# Shaping a minibinder against a Swt1-like HEPN domain

The surface covered by this binder lies on a Swt1-like HEPN domain-containing protein from Paracoccus. It spans helices and neighbouring loops, mixing arginines with nonpolar side chains and glycines.

Target sequence: MARIGAPPETHYTLPADFAAALGQCVASFGWLEEIIKRTIYALDRARLADDLTEEELQSWLTRMVSIADDSMGTLIEQLDAAMRRYPGLRDRNRITDRLAEIRLQRNLLCHASWRPTEDKARWHPAFVNTKGEVQRQPLGIADLDAVRADTVEIGTRVLRVMRATGVQGYWAGDDEA

Starting binder, 79 residues: MSKKFKRVLKKIILMVESAIDFFDLDPEKLEKLVKKLKKEKDEEKIIEILEEILEVYKNSTGFEVEVKNLEKLIKKMKE

Backbone model:
Amino acid sequence: MARIGAPPETHYTLPADFAAALGQCVASFGWLEEIIKRTIYALDRARLADDLTEEELQSWLTRMVSIADDSMGTLIEQLDAAMRRYPGLRDRNRITDRLAEIRLQRNLLCHASWRPTEDKARWHPAFVNTKGEVQRQPLGIADLDAVRADTVEIGTRVLRVMRATGVQGYWAGDDEA
Amino acid sequence: MSKKFKRVLKKIILMVESAIDFFDLDPEKLEKLVKKLKKEKDEEKIIEILEEILEVYKNSTGFEVEVKNLEKLIKKMKE
């Protein structure tokens, strides 16, 4: 594997307020991934025969979770496919485009090593991939809050797609109507 | 009306309100019917409004699955 850059020798401790904002982003990404999985279930369940047993449904969901456990890109592709099969569904391209943008932010924020800048309120995320790409702009709390807000907003829209199907059951989120 | 009736009614309202945002259904008629649902207290009249909503779905092409799901929910309310 080609060497793209060396990590810093120092482990840097983030300020508490910055770390809290980052933590809220991570929590929001986890919530978004759950909503995507549940919406894929609802869209696919709406198209499946009604005679599947509870065990068959659970087995199918277990396989879906396994497929999507480490790849948001795979989840977005599966959601896009499920939405394309659903006639009359509007806003499909906007949802997919917004999810792709969030995926890039999630990859940066979850995988970055954080390096200080002269402005203690801002931190440089260093994210090394096979292309050598590194986030170049320092980030502050306001930038993190914006990512969280975008994540929650698009997740809410995906949740509304799920609700429009009318599918019921635990995996469709009907425990708390 | 019972807690079960109210709970299922709430689920139907969420379904229909979400459908207005995302499906090519008659949104003006559905919005009007949902507003009537939210104000109505008589269970028989509520069911009549729900049957009107169901007809909007049935008169639209491509919503056979939603019709089935809505029929199941309405049936559950009558139990």
């Amino acid at each position: 594997m080609a060497r793209i850059g060396a990590p810093p020798e120092t482990h840097y401790t983030l300020p508490a307020d910055f770390a809290a904002a980052l933590g809220q982003c991570v929590a929001s990404f986890g919530w978004l991934e759950e909503i995507i999985k549940r919406t894929i279930y609802a869209l696919d369940r709406a198209r499946l025969a009604d005679d599947l047993t509870e065990e068959e449904l659970q087995s199918w969901l277990t396989r879906m979770v396994s497929i999507a456990d480490d790849s948001m890109g795979t989840l977005i592709e599966q959601l896009d496919a499920a939405m394309r099969r659903y006639p009359g569904l509007r806003d499909r391209n906007r949802i997919t485009d917004r999810l792709a943008e969030i995926r890039l932010q999630r990859n940066l924020l979850c995988h970055a090593s954080w390096r200080p800048t002269e402005d203690k309120a801002r931190w440089h995320p260093a994210f090394v991939n096979t292309k050598g790409e590194v986030q170049r702009q320092p980030l502050g709390i306001a930038d993190l809050d914006a990512v969280r807000a975008d994540t929650v907003e698009i997740g809410t829209r995906v949740l509304r797609v799920m609700r429009a199907t009318g599918v019921q059951g635990y995996w469709a989120g009907d425990d708390e109507a | 009306m019972s807690k079960k009736f109210k709970r299922v009614l709430k689920k139907i309202i969420l379904m229909v309100e979400s459908a207005i945002d995302f499906f090519d259904l008659d949104p003006e008629k559905l919005e009007k019917l949902v507003k009537k649902l939210k104000k109505e207290k008589d269970e028989e009249k509520i069911i009549e409004i729900l049957e009107e909503i169901l007809e909007v779905y049935k008169n639209s092409t491509g919503f056979e699955v939603e019709v089935k799901n809505l029929e199941k929910l309405i049936k559950k309310m009558k139990e």

All structures and outcomes here are unverified predictions from a structural model, not measurements. Each mutant changes one binder residue in the reference, the best design so far. The first reference is the starting binder, which the model cannot place reliably on the target.

## 1. Proline in place of Lys72

The binder bearing proline at 72 is predicted to stick to the target less well than the reference. Neither docks convincingly, so contacts offer no explanation. Proline lacks a backbone NH and may disturb helix 4.

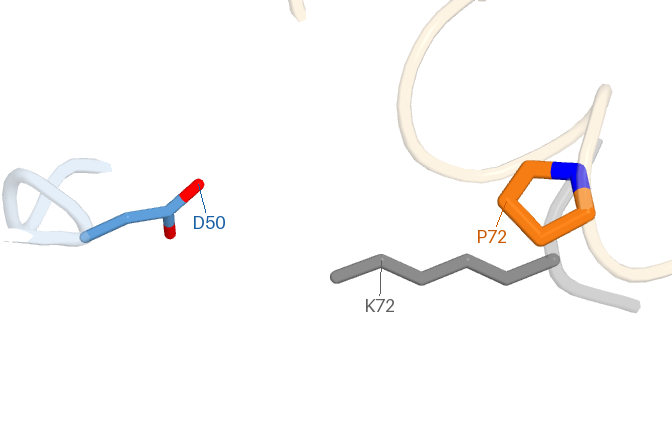
Proline in place of Lys72 beside target Asp50, with the old side chain gray, the new one orange and target residues blue. In every panel, a dashed line is a polar contact in that particular model; a bond that most other predictions lack is treated as absent in the text.

## 2. Valine in place of Phe22

Predicted binding by the Val22 mutant surpasses that of the reference. A well-defined complex emerges: Val22, in helix 1, nestles against target Leu89, Arg160 and Val161, and forms a main-chain hydrogen bond with target Arg90. A compact hydrophobic group probably fits better than the ring. This mutant becomes the reference.

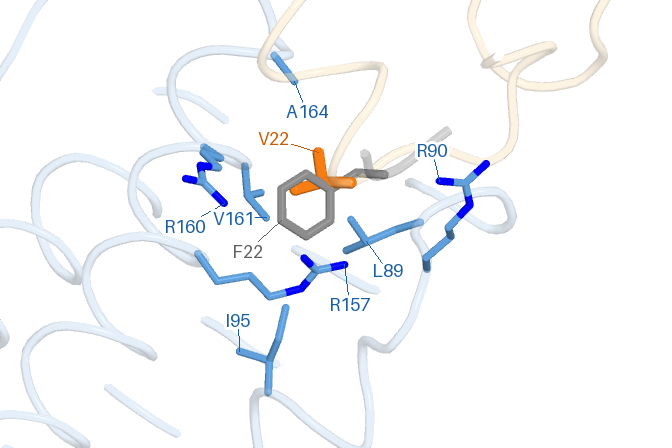
Valine in place of Phe22, among target residues including Leu89, Arg90, Arg160 and Val161.

## 3. Isoleucine in place of Asp21

With isoleucine at 21, the binder may well bind far less avidly. Asp21, in helix 1, forms a salt bridge with target Arg160, while its backbone hydrogen-bonds to target Arg157. Isoleucine cannot pair with a charge, which may be why the mutant has no dependable placement.

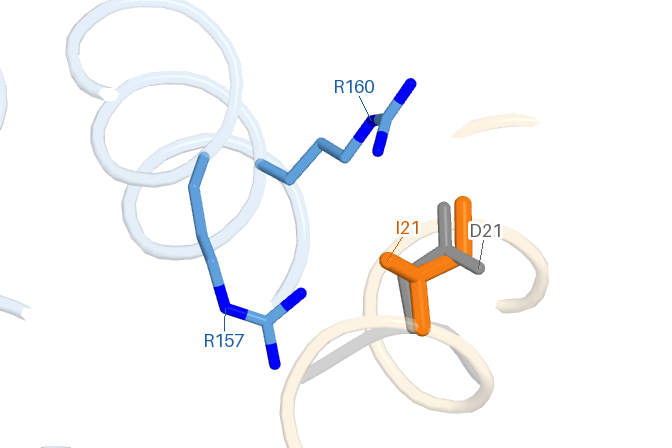
Isoleucine in place of Asp21, overlaid on the reference pose, with target Arg157 and Arg160.

## 4. Lysine in place of Leu73

With lysine at 73, interaction with the target is expected to be favoured. Leu73, in helix 4, makes no lasting contact, and lysine only grazes target Gly166. Elsewhere, binder Glu66 gains a salt bridge with target Arg47, and helix 1 trades some packing partners. The benefit may therefore be indirect. Lys73 joins Val22 in the reference.

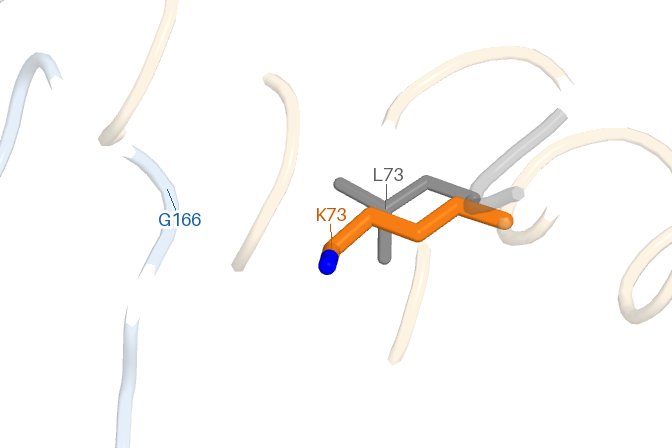
Lysine in place of Leu73, with target Gly166.

## 5. Valine in place of Met15

Computed for valine at 15: much weaker binding. Met15, in helix 1, lies against target Thr165 and Gly166, whereas valine keeps only Gly166. Contacts shift around binder Asp21 and Val22 too. The short, branched side chain probably cannot follow the surface as flexible methionine does.

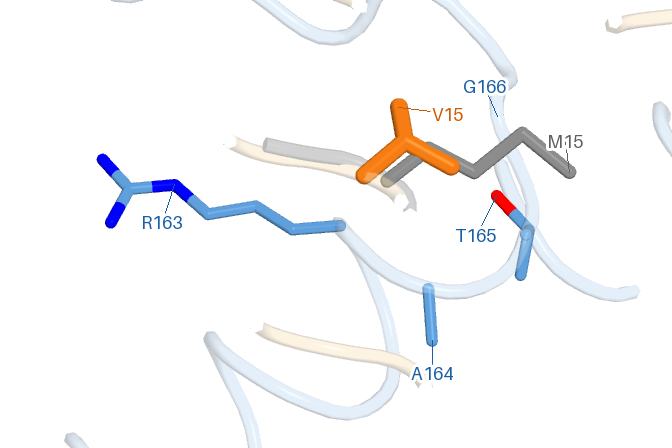
Valine in place of Met15, facing target Arg163 through Gly166.

## 6. Arginine in place of Leu25

Introducing arginine at 25 sharply lowers predicted affinity. Leu25, in a loop, only brushes target Arg90, and arginine finds no steady partner. Binder Lys73 gains a hydrogen bond, but salt bridges from binder Asp24 to target Arg90 and binder Glu66 to target Arg47 disappear. Leucine may be supporting the loop's shape.

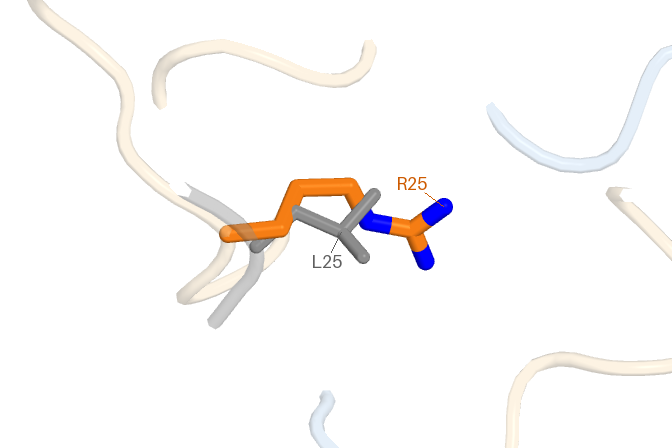
Arginine in place of Leu25, with no target residue near enough to draw.

## 7. Aspartate in place of Ile20

The binder bearing aspartate at 20 is predicted to stick far less well, and its placement becomes uncertain. Ile20 makes only glancing contact with target Arg90, too little to explain this. Aspartate is a poor helix former and might unsettle helix 1 or its packing within the binder.

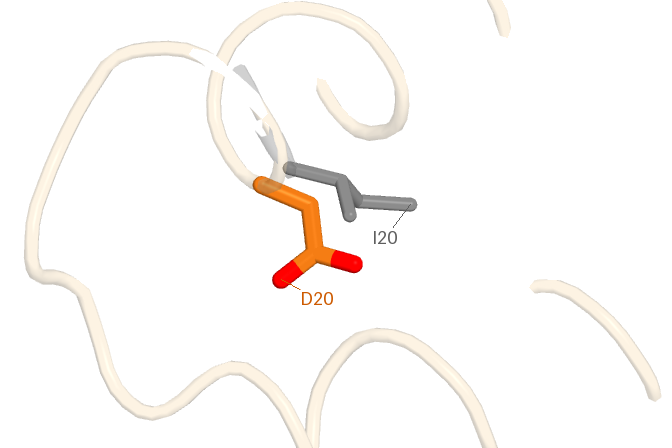
Aspartate in place of Ile20, with no target residue within drawing range.

## 8. Aspartate in place of Leu25

Modelled binding by the Asp25 mutant trails far behind the reference, with no reliable docking. An acid might seem a natural partner for target Arg90, which leucine just skims. Yet both charges fare badly here, suggesting that the loop needs leucine's hydrophobic character.

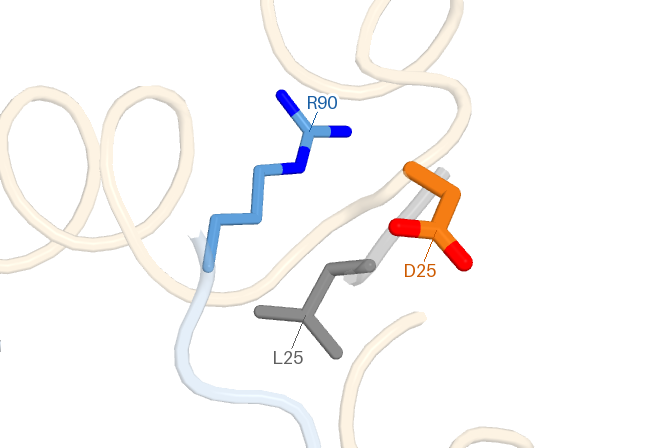
Aspartate in place of Leu25, superimposed on the reference pose, with target Arg90.

## 9. Phenylalanine in place of Met15

With phenylalanine at 15, the binder may well bind much less avidly. Methionine's fit against target Thr165 and Gly166 gives way to a complex the model cannot settle. Together with valine, this suggests that shape matters here as well as hydrophobicity.

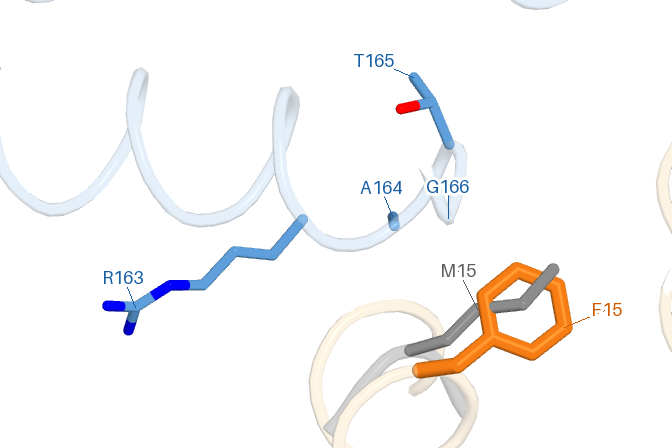
Phenylalanine in place of Met15, beside target Arg163 through Gly166.

## 10. Leucine in place of Ala19

With leucine at 19, interaction is expected to be strongly disfavoured. Ala19, in helix 1, lightly meets target Ala164, while the mutant finds no convincing position. A light contact need not mean spare room, and leucine may push the helix away.

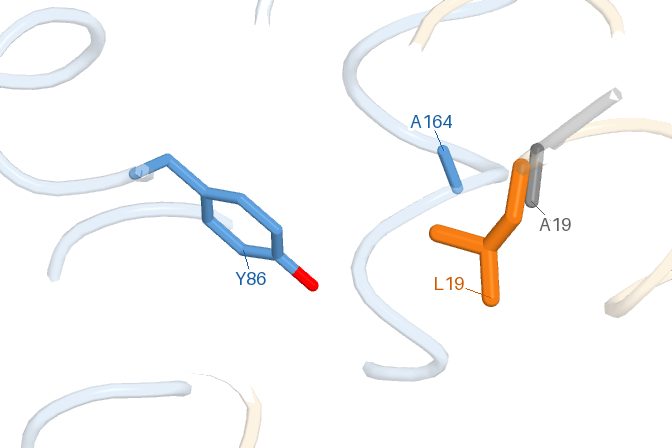
Leucine in place of Ala19, with target Tyr86 and Ala164.

## 11. Alanine in place of Met15

Computed for alanine at 15: weaker binding. Methionine's packing against target Thr165 and Gly166 dwindles to faint contact with target Arg163, Ala164 and Gly166, although binder Phe63 now reaches target Gly88. The penalty is milder than for valine or phenylalanine, perhaps because a gap is easier to tolerate than an awkward shape.

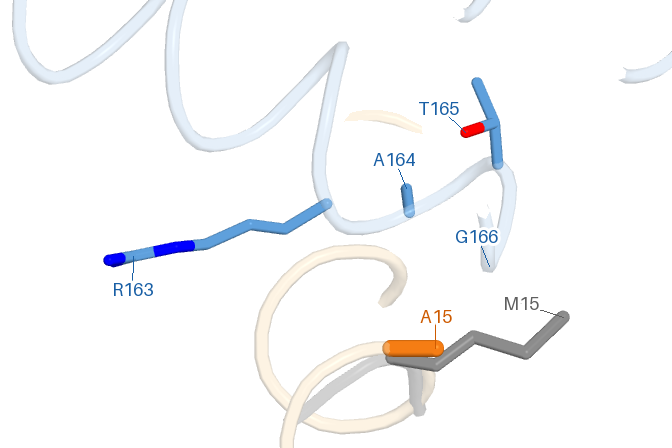
Alanine in place of Met15, opposite target Arg163 through Gly166.

## 12. Leucine in place of Glu66

Introducing leucine at 66 greatly raises predicted affinity. Glu66, in helix 4, pairs with target Arg47 and rests against target Tyr86. Leucine gives up that salt bridge and only skims target Tyr86, Ala164 and Thr165.

Meanwhile, binder Met15 picks up target Ala164 as binder Val22 loses it, and binder Asp21 gains packing on target Arg160 and a backbone hydrogen bond to target Arg90. Plausibly, removing a charge from these largely nonpolar surroundings lets helix 1 seat better. Leu66 is carried forward with Val22 and Lys73.

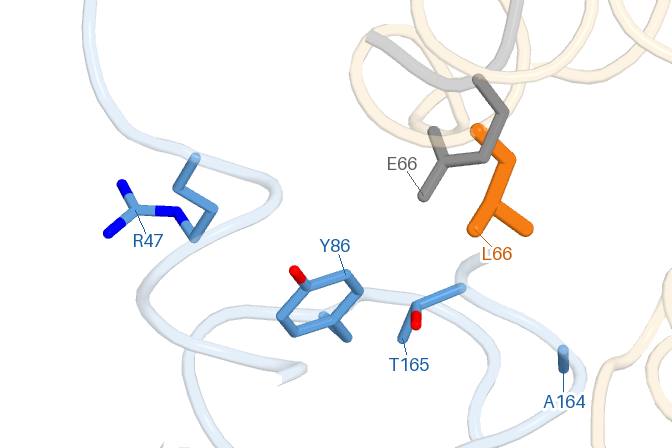
Leucine in place of Glu66, with target Arg47, Tyr86, Ala164 and Thr165.

## 13. Lysine in place of Asp21

The binder bearing lysine at 21 is predicted to stick far less well than the reference. It still lies against target Arg160 and keeps the backbone bond to target Arg90, but loses both the Arg160 salt bridge and the bond to target Arg157. Alongside the isoleucine result, this points to a need for negative charge.

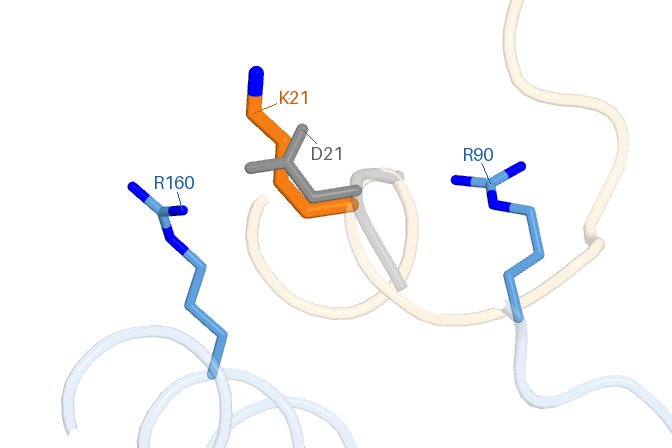
Lysine in place of Asp21, with target Arg90 and Arg160.

## 14. Phenylalanine in place of Leu14

Predicted binding by the Phe14 mutant trails that of the reference. Leu14, in helix 1, leans on target Arg163, whereas phenylalanine holds no stable contact. Arginine's hydrocarbon stem offers a packing surface that leucine seems to match better than a rigid ring.

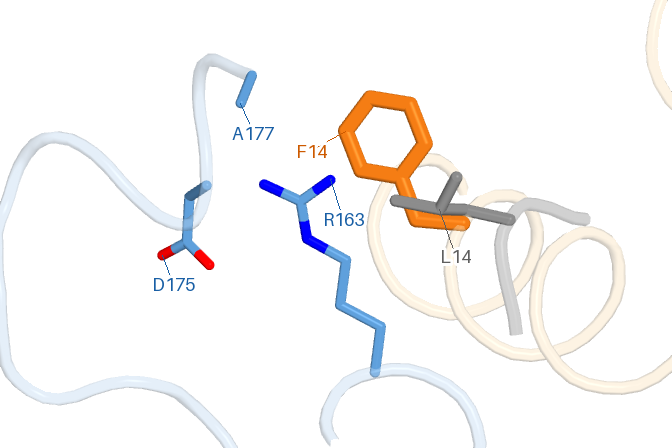
Phenylalanine in place of Leu14, with target Arg163, Asp175 and Ala177.

## 15. Phenylalanine in place of Gly62

With phenylalanine at 62, the binder may well bind far less avidly. Gly62, in a loop, hardly reaches target Pro87, while the ring sits against it, so contacts do not explain the decline. The loop may require backbone angles that glycine adopts most easily.

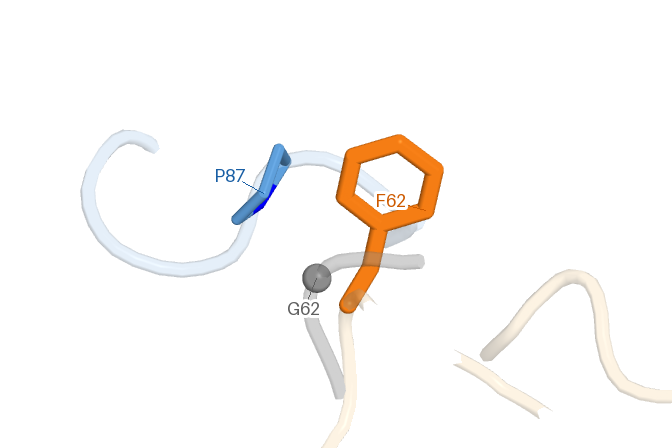
Phenylalanine in place of Gly62, next to target Pro87.

## 16. Phenylalanine in place of Val65

With phenylalanine at 65, interaction is expected to be heavily disfavoured. Val65, in helix 4, fits against target Ala46, Arg47 and Tyr86, but the ring retains only Tyr86. Binder Leu66 gains target Thr165 while binder Met15 loses target Ala164, suggesting that the bulk shifts the binder.

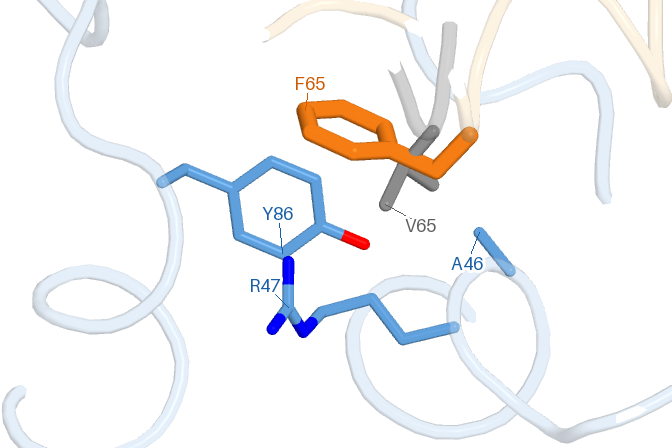
Phenylalanine in place of Val65, with target Ala46, Arg47 and Tyr86.

## 17. Phenylalanine in place of Val22

Computed for restoring phenylalanine at 22: much weaker binding. The ring keeps valine's contacts with target Arg90, Arg160 and Val161, but exchanges target Leu89 for Arg157. Binder Asp24 loses its main-chain bond with target Gly88, and binder Met15 leaves target Ala164. As in mutant 2, the site appears better sized for valine.

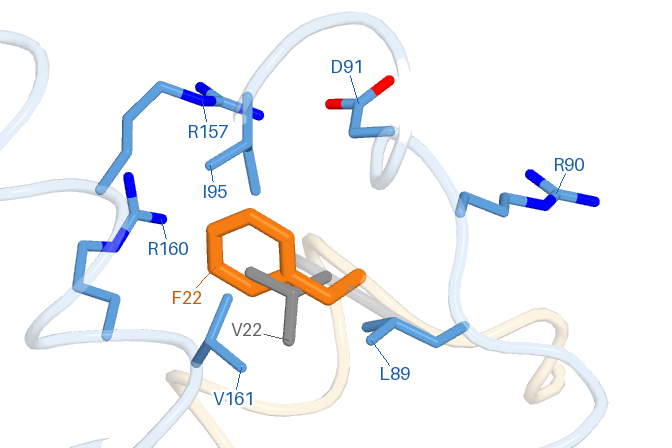
Phenylalanine in place of Val22, among target residues including Leu89, Arg157, Arg160 and Val161.

## 18. Lysine in place of Phe23

Introducing lysine at 23 steeply lowers predicted affinity, and the model can no longer place the binder reliably. Phe23, in the loop after helix 1, covers target Tyr86, Leu89 and Ala164, with its backbone hydrogen-bonded to target Arg90. Lysine probably replaces a hydrophobic anchor with a charge that is costly to bury.

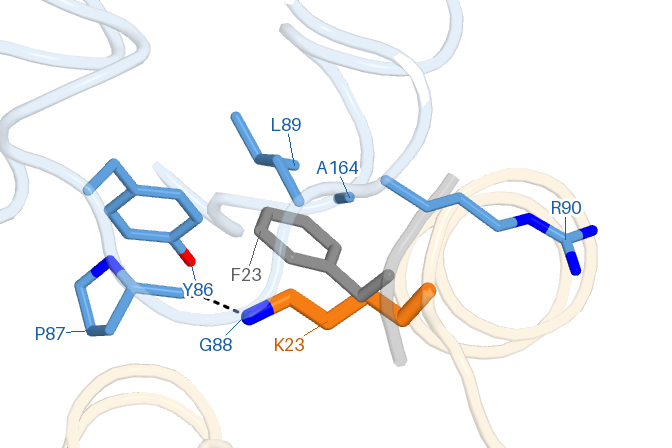
Lysine in place of Phe23, with target Tyr86 through Arg90 and Ala164.

## What this target wants from a binder

The best design is mutant 12, carrying Val22, Leu66 and Lys73. It has a confidently modelled interface and is predicted to bind far better than the starting binder.

Final sequence: MSKKFKRVLKKIILMVESAIDVFDLDPEKLEKLVKKLKKEKDEEKIIEILEEILEVYKNSTGFEVLVKNLEKKIKKMKE

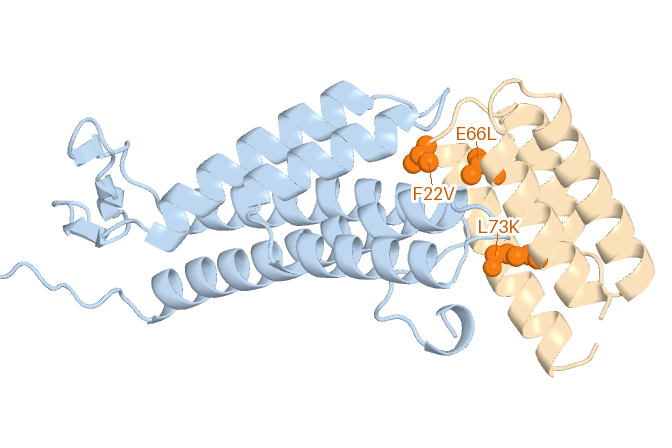
The final complex, with the target pale blue, the binder pale orange and side chains that differ from the start as orange spheres.

The predictions favour a hydrophobic centre: compact valine at binder position 22 and phenylalanine at 23, together covering target Tyr86, Leu89, Val161 and Ala164. Beside it, they favour aspartate at 21 facing target Arg160, and backbone hydrogen bonds from binder residues 20 to 24 to the target's Gly88 to Arg90 loop.

Along helix 1, they prefer leucine at 14, flexible methionine at 15 and small alanine at 19. Along helix 4, they prefer valine at 65, uncharged leucine at 66 and lysine at 73, which finally hydrogen-bonds to the backbone of target Gly166. Salt bridges from binder Lys11, Asp24 and Lys72 to target Asp175, Arg90 and Asp50, respectively, also appear, though their contributions are not isolated.

The predictions argue against phenylalanine at 14, 15, 22, 62 or 65, extra bulk at 19, proline at 72, losing the acid at 21, and the charged replacements tried at 20, 23 and 25.